Redesigning a minibinder against an XRE family transcriptional regulator

The target is an XRE family transcriptional regulator from Beijerinckia, possibly a single domain of it, and the binder is a 90-residue miniprotein. All structures and outcomes here come from computation rather than experiment.

Target sequence: MIINFPEIDPADRAVGLRVRKWREKRGMSLAELAAALHLTRSEMIRAEDGRAHLSATQLYAATLHLHIPMRLLFEDYEMR

Starting design: MKFEEKAKKLVEIAKKAGKGISEESFSNPVYLLYYLLLIVENNGGKLTKSTKKEFREVLVLLPVEGGFEISEEVKESVEEYMKEIEKIFQ

Folding the sequences together gives this model.
Amino acid sequence: MIINFPEIDPADRAVGLRVRKWREKRGMSLAELAAALHLTRSEMIRAEDGRAHLSATQLYAATLHLHIPMRLLFEDYEMR
Amino acid sequence: MKFEEKAKKLVEIAKKAGKGISEESFSNPVYLLYYLLLIVENNGGKLTKSTKKEFREVLVLLPVEGGFEISEEVKESVEEYMKEIEKIFQ
Repeated sequence: MIINFPEIDPADRAVGLRVRKWREKRGMSLAELAAALHLTRSEMIRAEDGRAHLSATQLYAATLHLHIPMRLLFEDYEMR
Repeated sequence: MKFEEKAKKLVEIAKKAGKGISEESFSNPVYLLYYLLLIVENNGGKLTKSTKKEFREVLVLLPVEGGFEISEEVKESVEEYMKEIEKIFQ
């Protein structure tokens, strides 16, 4: 069961968890992706946990490094 | 204005700003606009300076996805489209 904290933005949480999922699928270390995005490991950990906001530019760069289309970061999110 | 109407207006802006962007399924920049819409709506529907900066960055990205280089003409168009985005959240 996932415990949601009131101050975590749902979009940041969903995107961060998906970035972690695809990073692991691609066999890329957290440190490698963090360096590619010009983030410290701590900043990257928080982002993948959904506890920090990744900018639109950082998300775009992440998809390029992970070789995935952007839609895969939003696969479980309803577009309304 | 409802969330769905805001999303549709953002997609219309993306189509105007990006040449060659397909209407099929959501393209990379359209997903980024949707992401920013969610952030704004979770902030009470208010644009912050930080969120406006991110919208501008995505608008610059749209011509690049179509194979165009960033120029002063593209930068000027971005501010016009940013004005349209601001109206969405008035």

The starting design lays its second helix against the target. Tyr31, Leu32, Tyr35 and Leu38 of the binder cover a largely nonpolar surface that includes target Ala11, Val15, Leu59, Met70 and Phe74. Farther along that helix, Ile39 meets target His53, and Asn42 hydrogen-bonds to target Asp9. From the binder's third helix, Glu54 reaches target His53, Ser55 and Ala56, while Leu61 and Glu65 rest on target Tyr60. The first helix touches target Arg80.

Each variant is built on, and compared with, the best design so far, called the reference. Replacements always name binder positions.

1. Y35V+E65K alters two helices. Tyr35 lies against target Ala11, Val15, His53, Leu59 and Phe74 and hydrogen-bonds to Asp12, His53 and the Leu54 backbone, while binder Glu65 hydrogen-bonds to target Tyr60. The variant ranks far worse than the starting design, and no reliable binding position emerges. Valine is probably too small to fill the ring's place, although the charge reversal at position 65 may contribute.

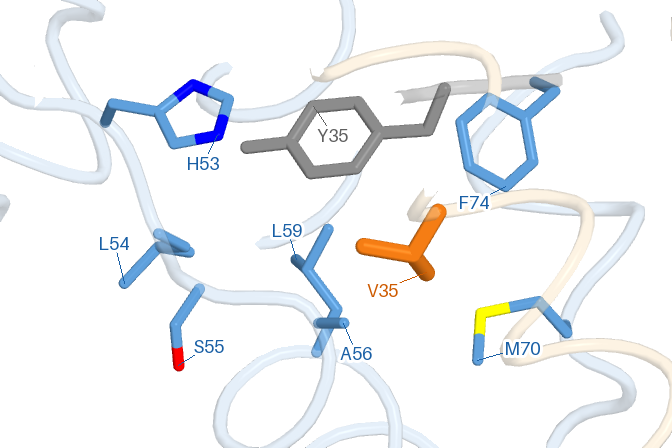
Y35V is shown with the old side chain in gray, the new one in orange, and target residues including His53, Leu59 and Phe74 in blue. Here and below, any dashes link polar atoms that lie close in one sampled model; the discussion ignores those that don't recur across predictions.

2. I39K puts a positive charge on the second helix, where isoleucine touches only target His53. It ranks better and becomes the reference. Lys39 keeps that contact, adds a hydrogen bond to the histidine and forms salt bridges with target Asp9 and Asp12. Pairing with two acidic groups that isoleucine cannot use is the likely benefit.

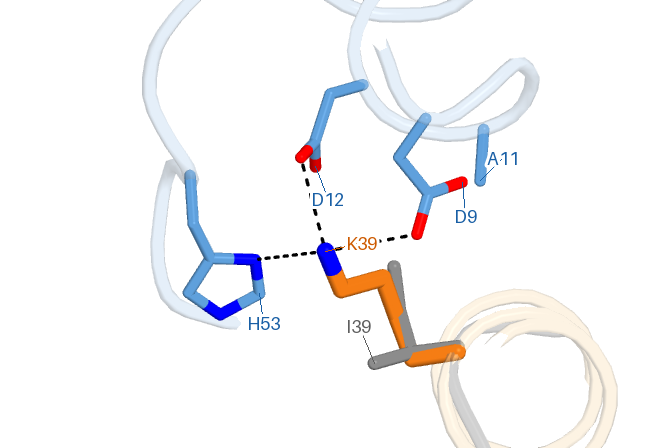
I39K is shown with target Asp9, Ala11, Asp12 and His53.

3. L32V+Y35L shrinks both Tyr35, which covers the patch around target Val15 and Phe74, and Leu32, which rests on target Ala56, Leu59 and Met70. The pair is predicted to be severely damaging. The binder shifts, Leu35 now meets target Ile8, Pro10 and Ala56, and binder Lys39 loses its salt bridges. The smaller side chains seem unable to hold the helix in register.

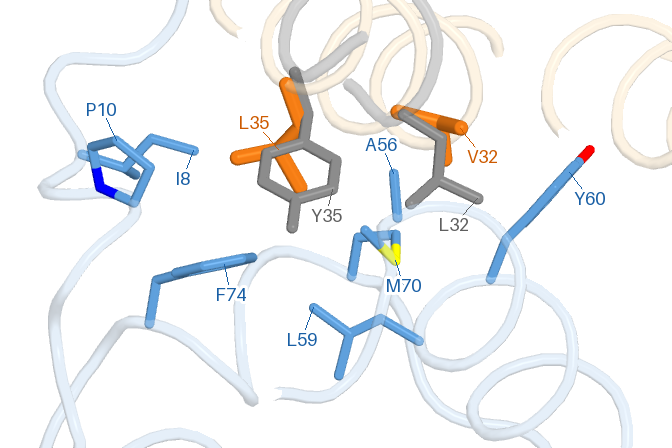
L32V+Y35L is shown near target Ile8, Pro10, Ala56 and Met70, with the old binder overlaid on the new pose.

4. N28F+Y31A adds one ring to the second helix and removes another. Asn28 hydrogen-bonds to the backbone of target Met70, and binder Tyr31 lies across target Met70, Arg71 and Phe74. This variant greatly underperforms in silico and cannot be placed with confidence. Losing the broad tyrosine surface is a plausible cause, but the two effects are not separated.

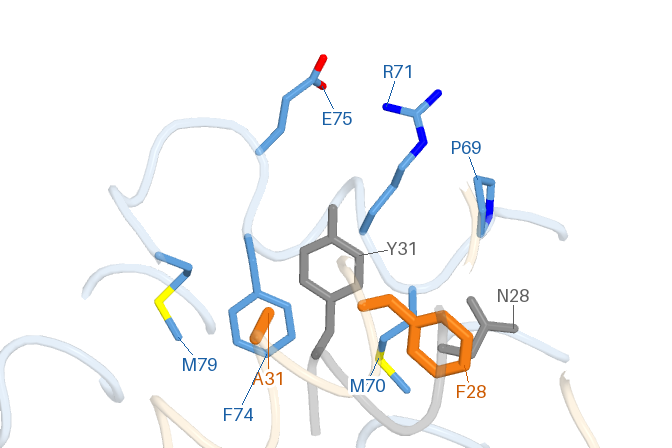
N28F+Y31A appears beside target Pro69, Met70, Arg71 and Phe74.

5. P29M+Y34F changes two second-helix residues that make no consistent target contact in the current reference. The variant outperforms that reference in silico, and both replacements are carried forward. Phe34 settles against target Tyr77 and Met79, and binder Leu62 reaches target Tyr60, though binder Asn28 and Lys39 each lose a hydrogen bond. Met29 finds no lasting partner. Better nonpolar packing could explain the gain, as could a helix steadied by removing proline.

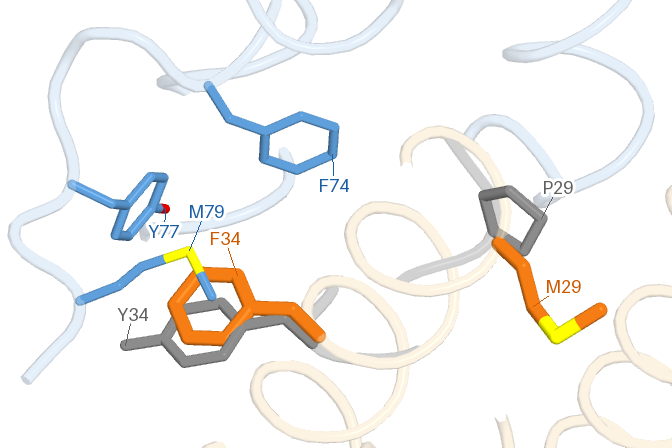
P29M+Y34F is shown with target Phe74, Tyr77 and Met79.

6. Y31F+E54D removes the hydroxyl from Tyr31, which touches target Met70, Arg71, Phe74 and Met79. It also shortens binder Glu54, which leans on target His53 and Ser55 and hydrogen-bonds to His53 and the Ala56 backbone. The result ranks far worse. Asp54 keeps the hydrogen bonds but not the packing, Phe31 loses target Met79, and binder Phe34 lets go of target Tyr77 and Met79. Even conservative replacements can apparently loosen several contacts together.

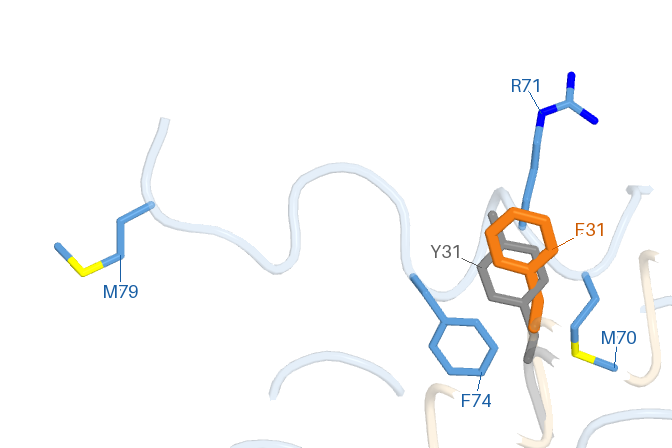
Y31F is shown against target Met70, Arg71, Phe74 and Met79.

7. Y35I+L61I places isoleucine at the tyrosine's nonpolar patch and on the third helix, where Leu61 touches target Tyr60. The combination is predicted to be very damaging. Ile61 retains its partner and adds target Thr57, but Ile35 reaches only target Phe74, and binder Phe34 and Leu38 lose contacts too. The pattern suggests that position 35 is underfilled.

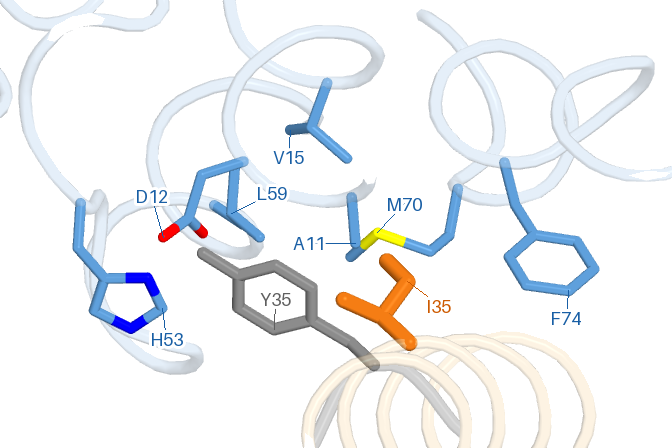
Y35I appears among target Ala11, Val15, His53, Leu59 and Phe74.

8. Y35Q changes only the tyrosine, which in this reference covers the same patch and hydrogen-bonds to target His53 and the Leu54 backbone. It ranks far worse, with no dependable model of the complex. Here the loss belongs to position 35 alone. Glutamine can form hydrogen bonds, so what it lacks is probably the ring's flat, nonpolar face.

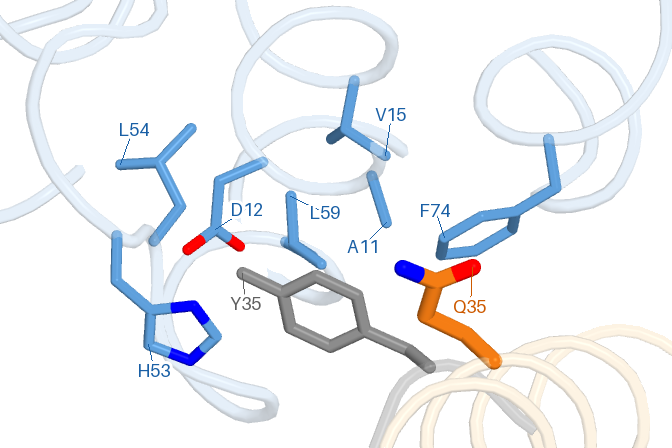
Y35Q is shown with target Asp12, His53, Leu54 and Phe74.

9. E4Q+Y35L neutralizes Glu4, which touches target Arg80 from the first helix, and substitutes leucine for the ring between target Val15, His53 and Phe74. In silico, it underperforms by a wide margin. Gln4 has no steady partner, Leu35 keeps only target Phe74, and the binder moves and loses its Lys39 salt bridges. Hydrophobicity without the ring's shape appears insufficient.

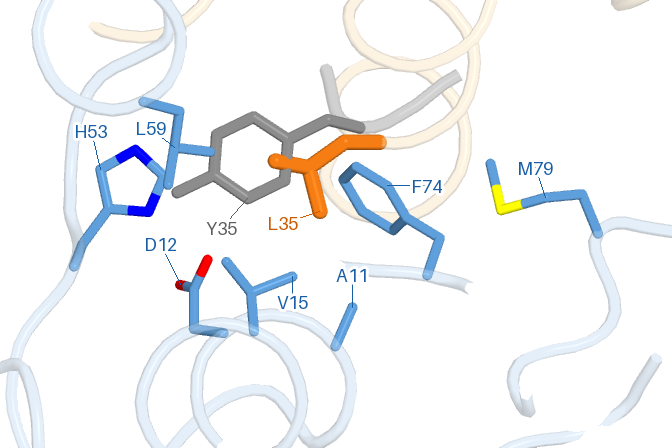
Y35L is shown near target Val15, His53, Leu59 and Phe74.

10. N28T+Y35F replaces Asn28, which rests on target Met70, and removes the hydroxyl from binder Tyr35, a hydrogen-bond partner of target His53 and Leu54. The pair is predicted to be advantageous and becomes the reference. Phe35 gives up those bonds but preserves all the ring's packing, while Thr28 touches target Tyr60 as well as Met70. Neither replacement can be credited alone, but the series at position 35 suggests that the ring matters much more than its hydroxyl.

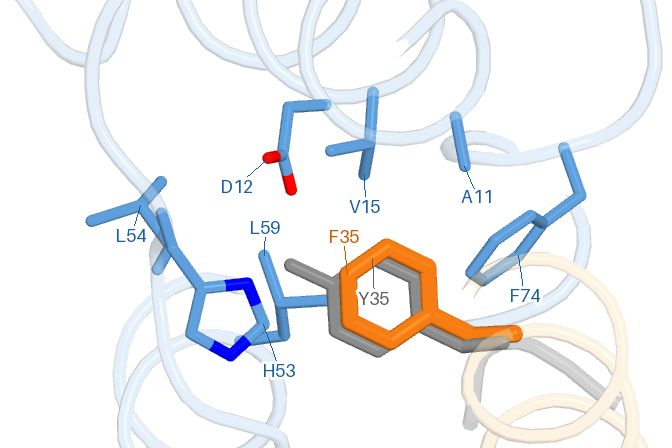
Y35F appears among target Ala11, Val15, His53, Leu59 and Phe74.

11. L38W enlarges a second-helix leucine that touches target Ala11. It is predicted to be tolerated, ranking about level with the reference, and is not kept. Trp38 spreads over target Pro10, Ala11 and Ala14. There seems to be room for bulk here, but the added contact brings no clear advantage.

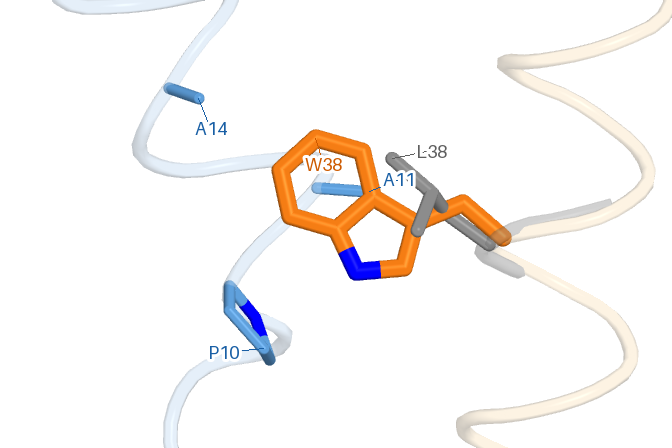
L38W is shown with target Pro10, Ala11 and Ala14.

12. Y31R+K39E changes the charge at two sites. Tyr31 lies on target Met70, Arg71 and Phe74 and now hydrogen-bonds to Glu75, while binder Lys39 pairs with target Asp9 and Asp12. The variant ranks far worse, and its placement is uncertain. Repulsion may act at both sites, since glutamate would face the aspartates and the new arginine would sit near target Arg71.

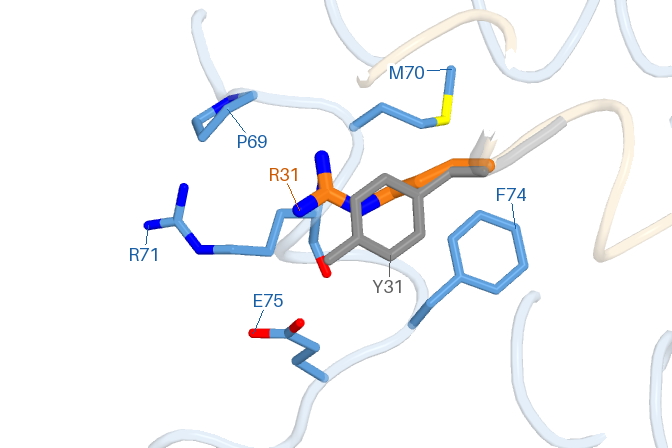
Y31R is shown near target Met70, Arg71, Phe74 and Glu75, with the variant overlaid on the earlier design's pose.

13. Y31K+L32F changes neighbors that share target Met70, with Tyr31 also touching target Arg71 and Phe74, and Leu32 touching target Ala56 and Leu59. The predicted damage is large, and no trustworthy arrangement is found. Lysine may be a poor substitute for the aromatic surface, or phenylalanine may crowd the leucine's space.

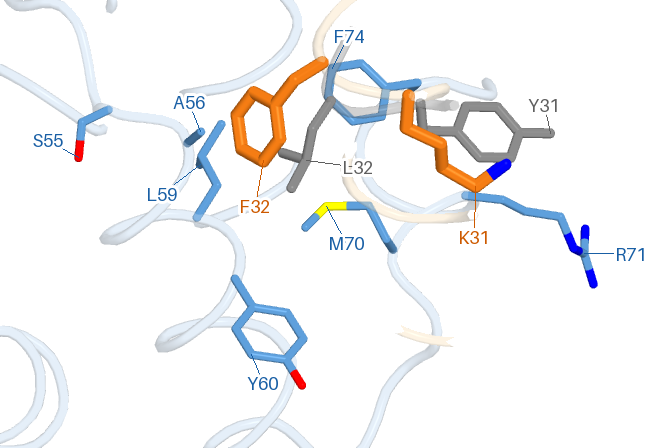
Y31K+L32F appears beside target Ala56, Leu59, Met70, Arg71 and Phe74.

14. V58W puts tryptophan on the third helix, where valine only grazes target Ala56. It ranks far worse. Trp58 makes no lasting target contact, and although binder Glu65 gains a hydrogen bond to target Tyr60, binder Lys39 and Leu62 lose some packing. These modest changes do not explain so large a drop; the bulky ring might disturb the binder's own helix packing.

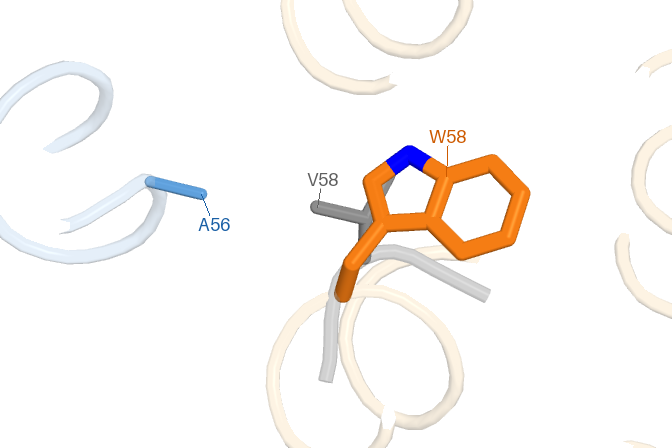
V58W is shown with target Ala56.

15. K39R+L62N exchanges the lysine bridging target Asp9 and Asp12 for another cation, and makes Leu62, a third-helix contact with target Tyr60, polar. The variant underperforms heavily in silico. Arg39 merely brushes target Asp9 and His53, and Asn62 hardly reaches the tyrosine. Positive charge may need lysine's geometry here, though the lost leucine contact could also be responsible.

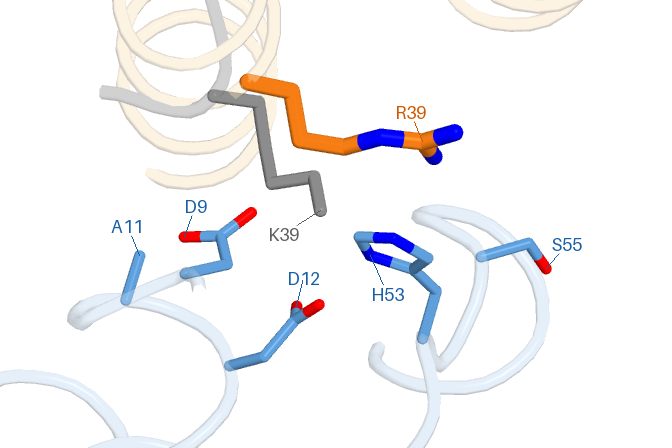
K39R is shown near target Asp9, Asp12 and His53.

16. K39N+E54S shortens and neutralizes two residues that touch target His53, one also bridging the aspartates and the other bonding to the target's Ala56 backbone. It ranks worse. Asn39 hydrogen-bonds to target Asp9 and Asp12, but Ser54 has no consistent contact. Neutral hydrogen bonds probably fail to make up for the salt bridges and the glutamate's reach.

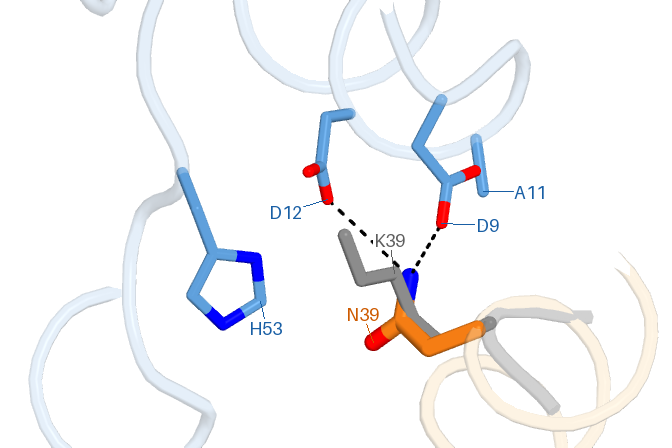
K39N appears with target Asp9, Ala11, Asp12 and His53.

17. K39Q+E54Q gives the same two neighbors of target His53 a long, neutral side chain. The pair is predicted to be damaging. In a shifted pose, Gln39 touches only target His53, Gln54 keeps target Ser55 and the Ala56 backbone but loses His53, and binder Asn42 leaves target Asp9. The charges may help hold this side of the interface in place.

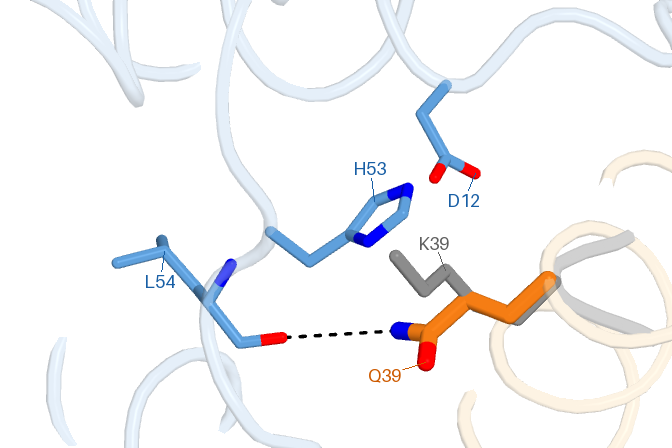
K39Q is shown near target Asp12, His53 and Leu54, with the old binder overlaid on the new pose.

18. E54T changes only the glutamate that spans target His53, Ser55 and Ala56. The variant ranks far worse. Thr54 scarcely meets target Ala56, and binder Lys39 loses its packing against the aspartates. Lost reach is probably part of the reason, but the earlier variant with serine here suffers less, so threonine's branched shape may also sit poorly in the helix.

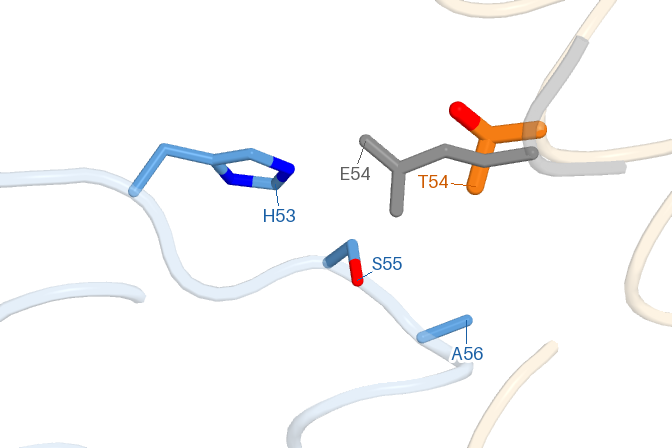
E54T is shown with target His53, Ser55 and Ala56.

19. T28F places a ring where threonine touches target Tyr60 and Met70. It underperforms the reference in silico. Phe28 has the same partners, so the contacts leave the loss unexplained, although the site may prefer a compact residue.

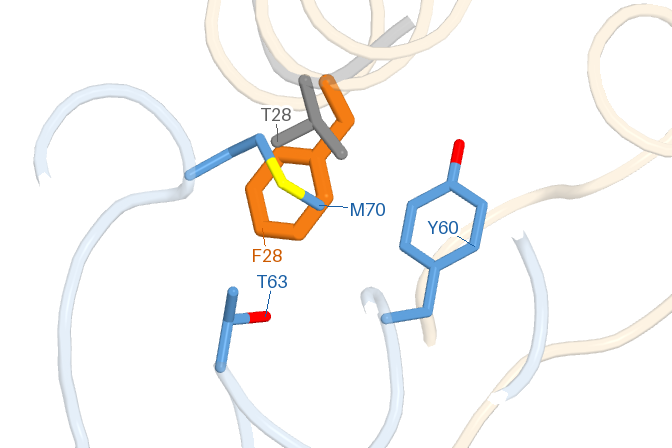
T28F appears beside target Tyr60, Thr63 and Met70.

The best design overall is variant 10, which carries N28T+P29M+Y34F+Y35F+I39K. It ranks far better than the starting design, and its interface is predicted with confidence.

Final design: MKFEEKAKKLVEIAKKAGKGISEESFSTMVYLLFFLLLKVENNGGKLTKSTKKEFREVLVLLPVEGGFEISEEVKESVEEYMKEIEKIFQ

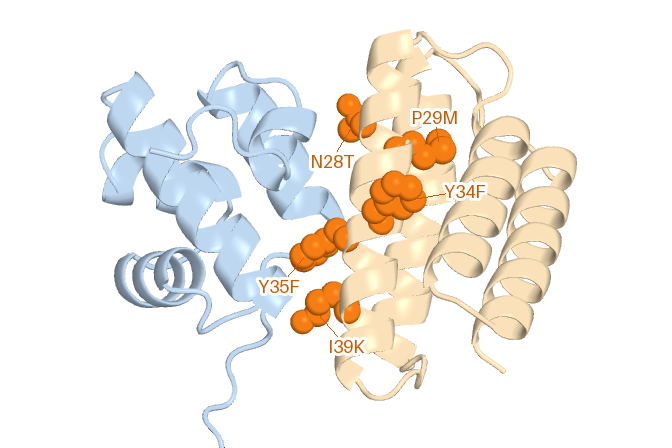
The final complex is shown with the target in pale blue, the binder in pale orange, and the side chains that differ from the start as orange spheres.

For this target, the predictions favor a nonpolar center flanked by well-placed charges. Binder position 35 calls for an aromatic ring against target Ala11, Val15, His53, Leu59 and Phe74. Phenylalanine or tyrosine serves, whereas every variant with valine, leucine, isoleucine or glutamine there ranks far worse. Binder Tyr31 and Leu32 extend this surface over target Met70 and look worth keeping, although they are only ever replaced alongside another residue.

Around that center, the predictions favor lysine at binder position 39, facing target Asp9 and Asp12, and glutamate at position 54, reaching target His53 and the Ala56 backbone. Binder Thr28, Leu61 and Leu62 supply contact with target Tyr60. Binder Met29 and Phe34 help as a pair, though neither is a steady contact in the final model. The changes to avoid are removing the rings at 31 and 35, shortening or neutralizing the side chains at 39 and 54, and placing bulky rings at 28 or 58.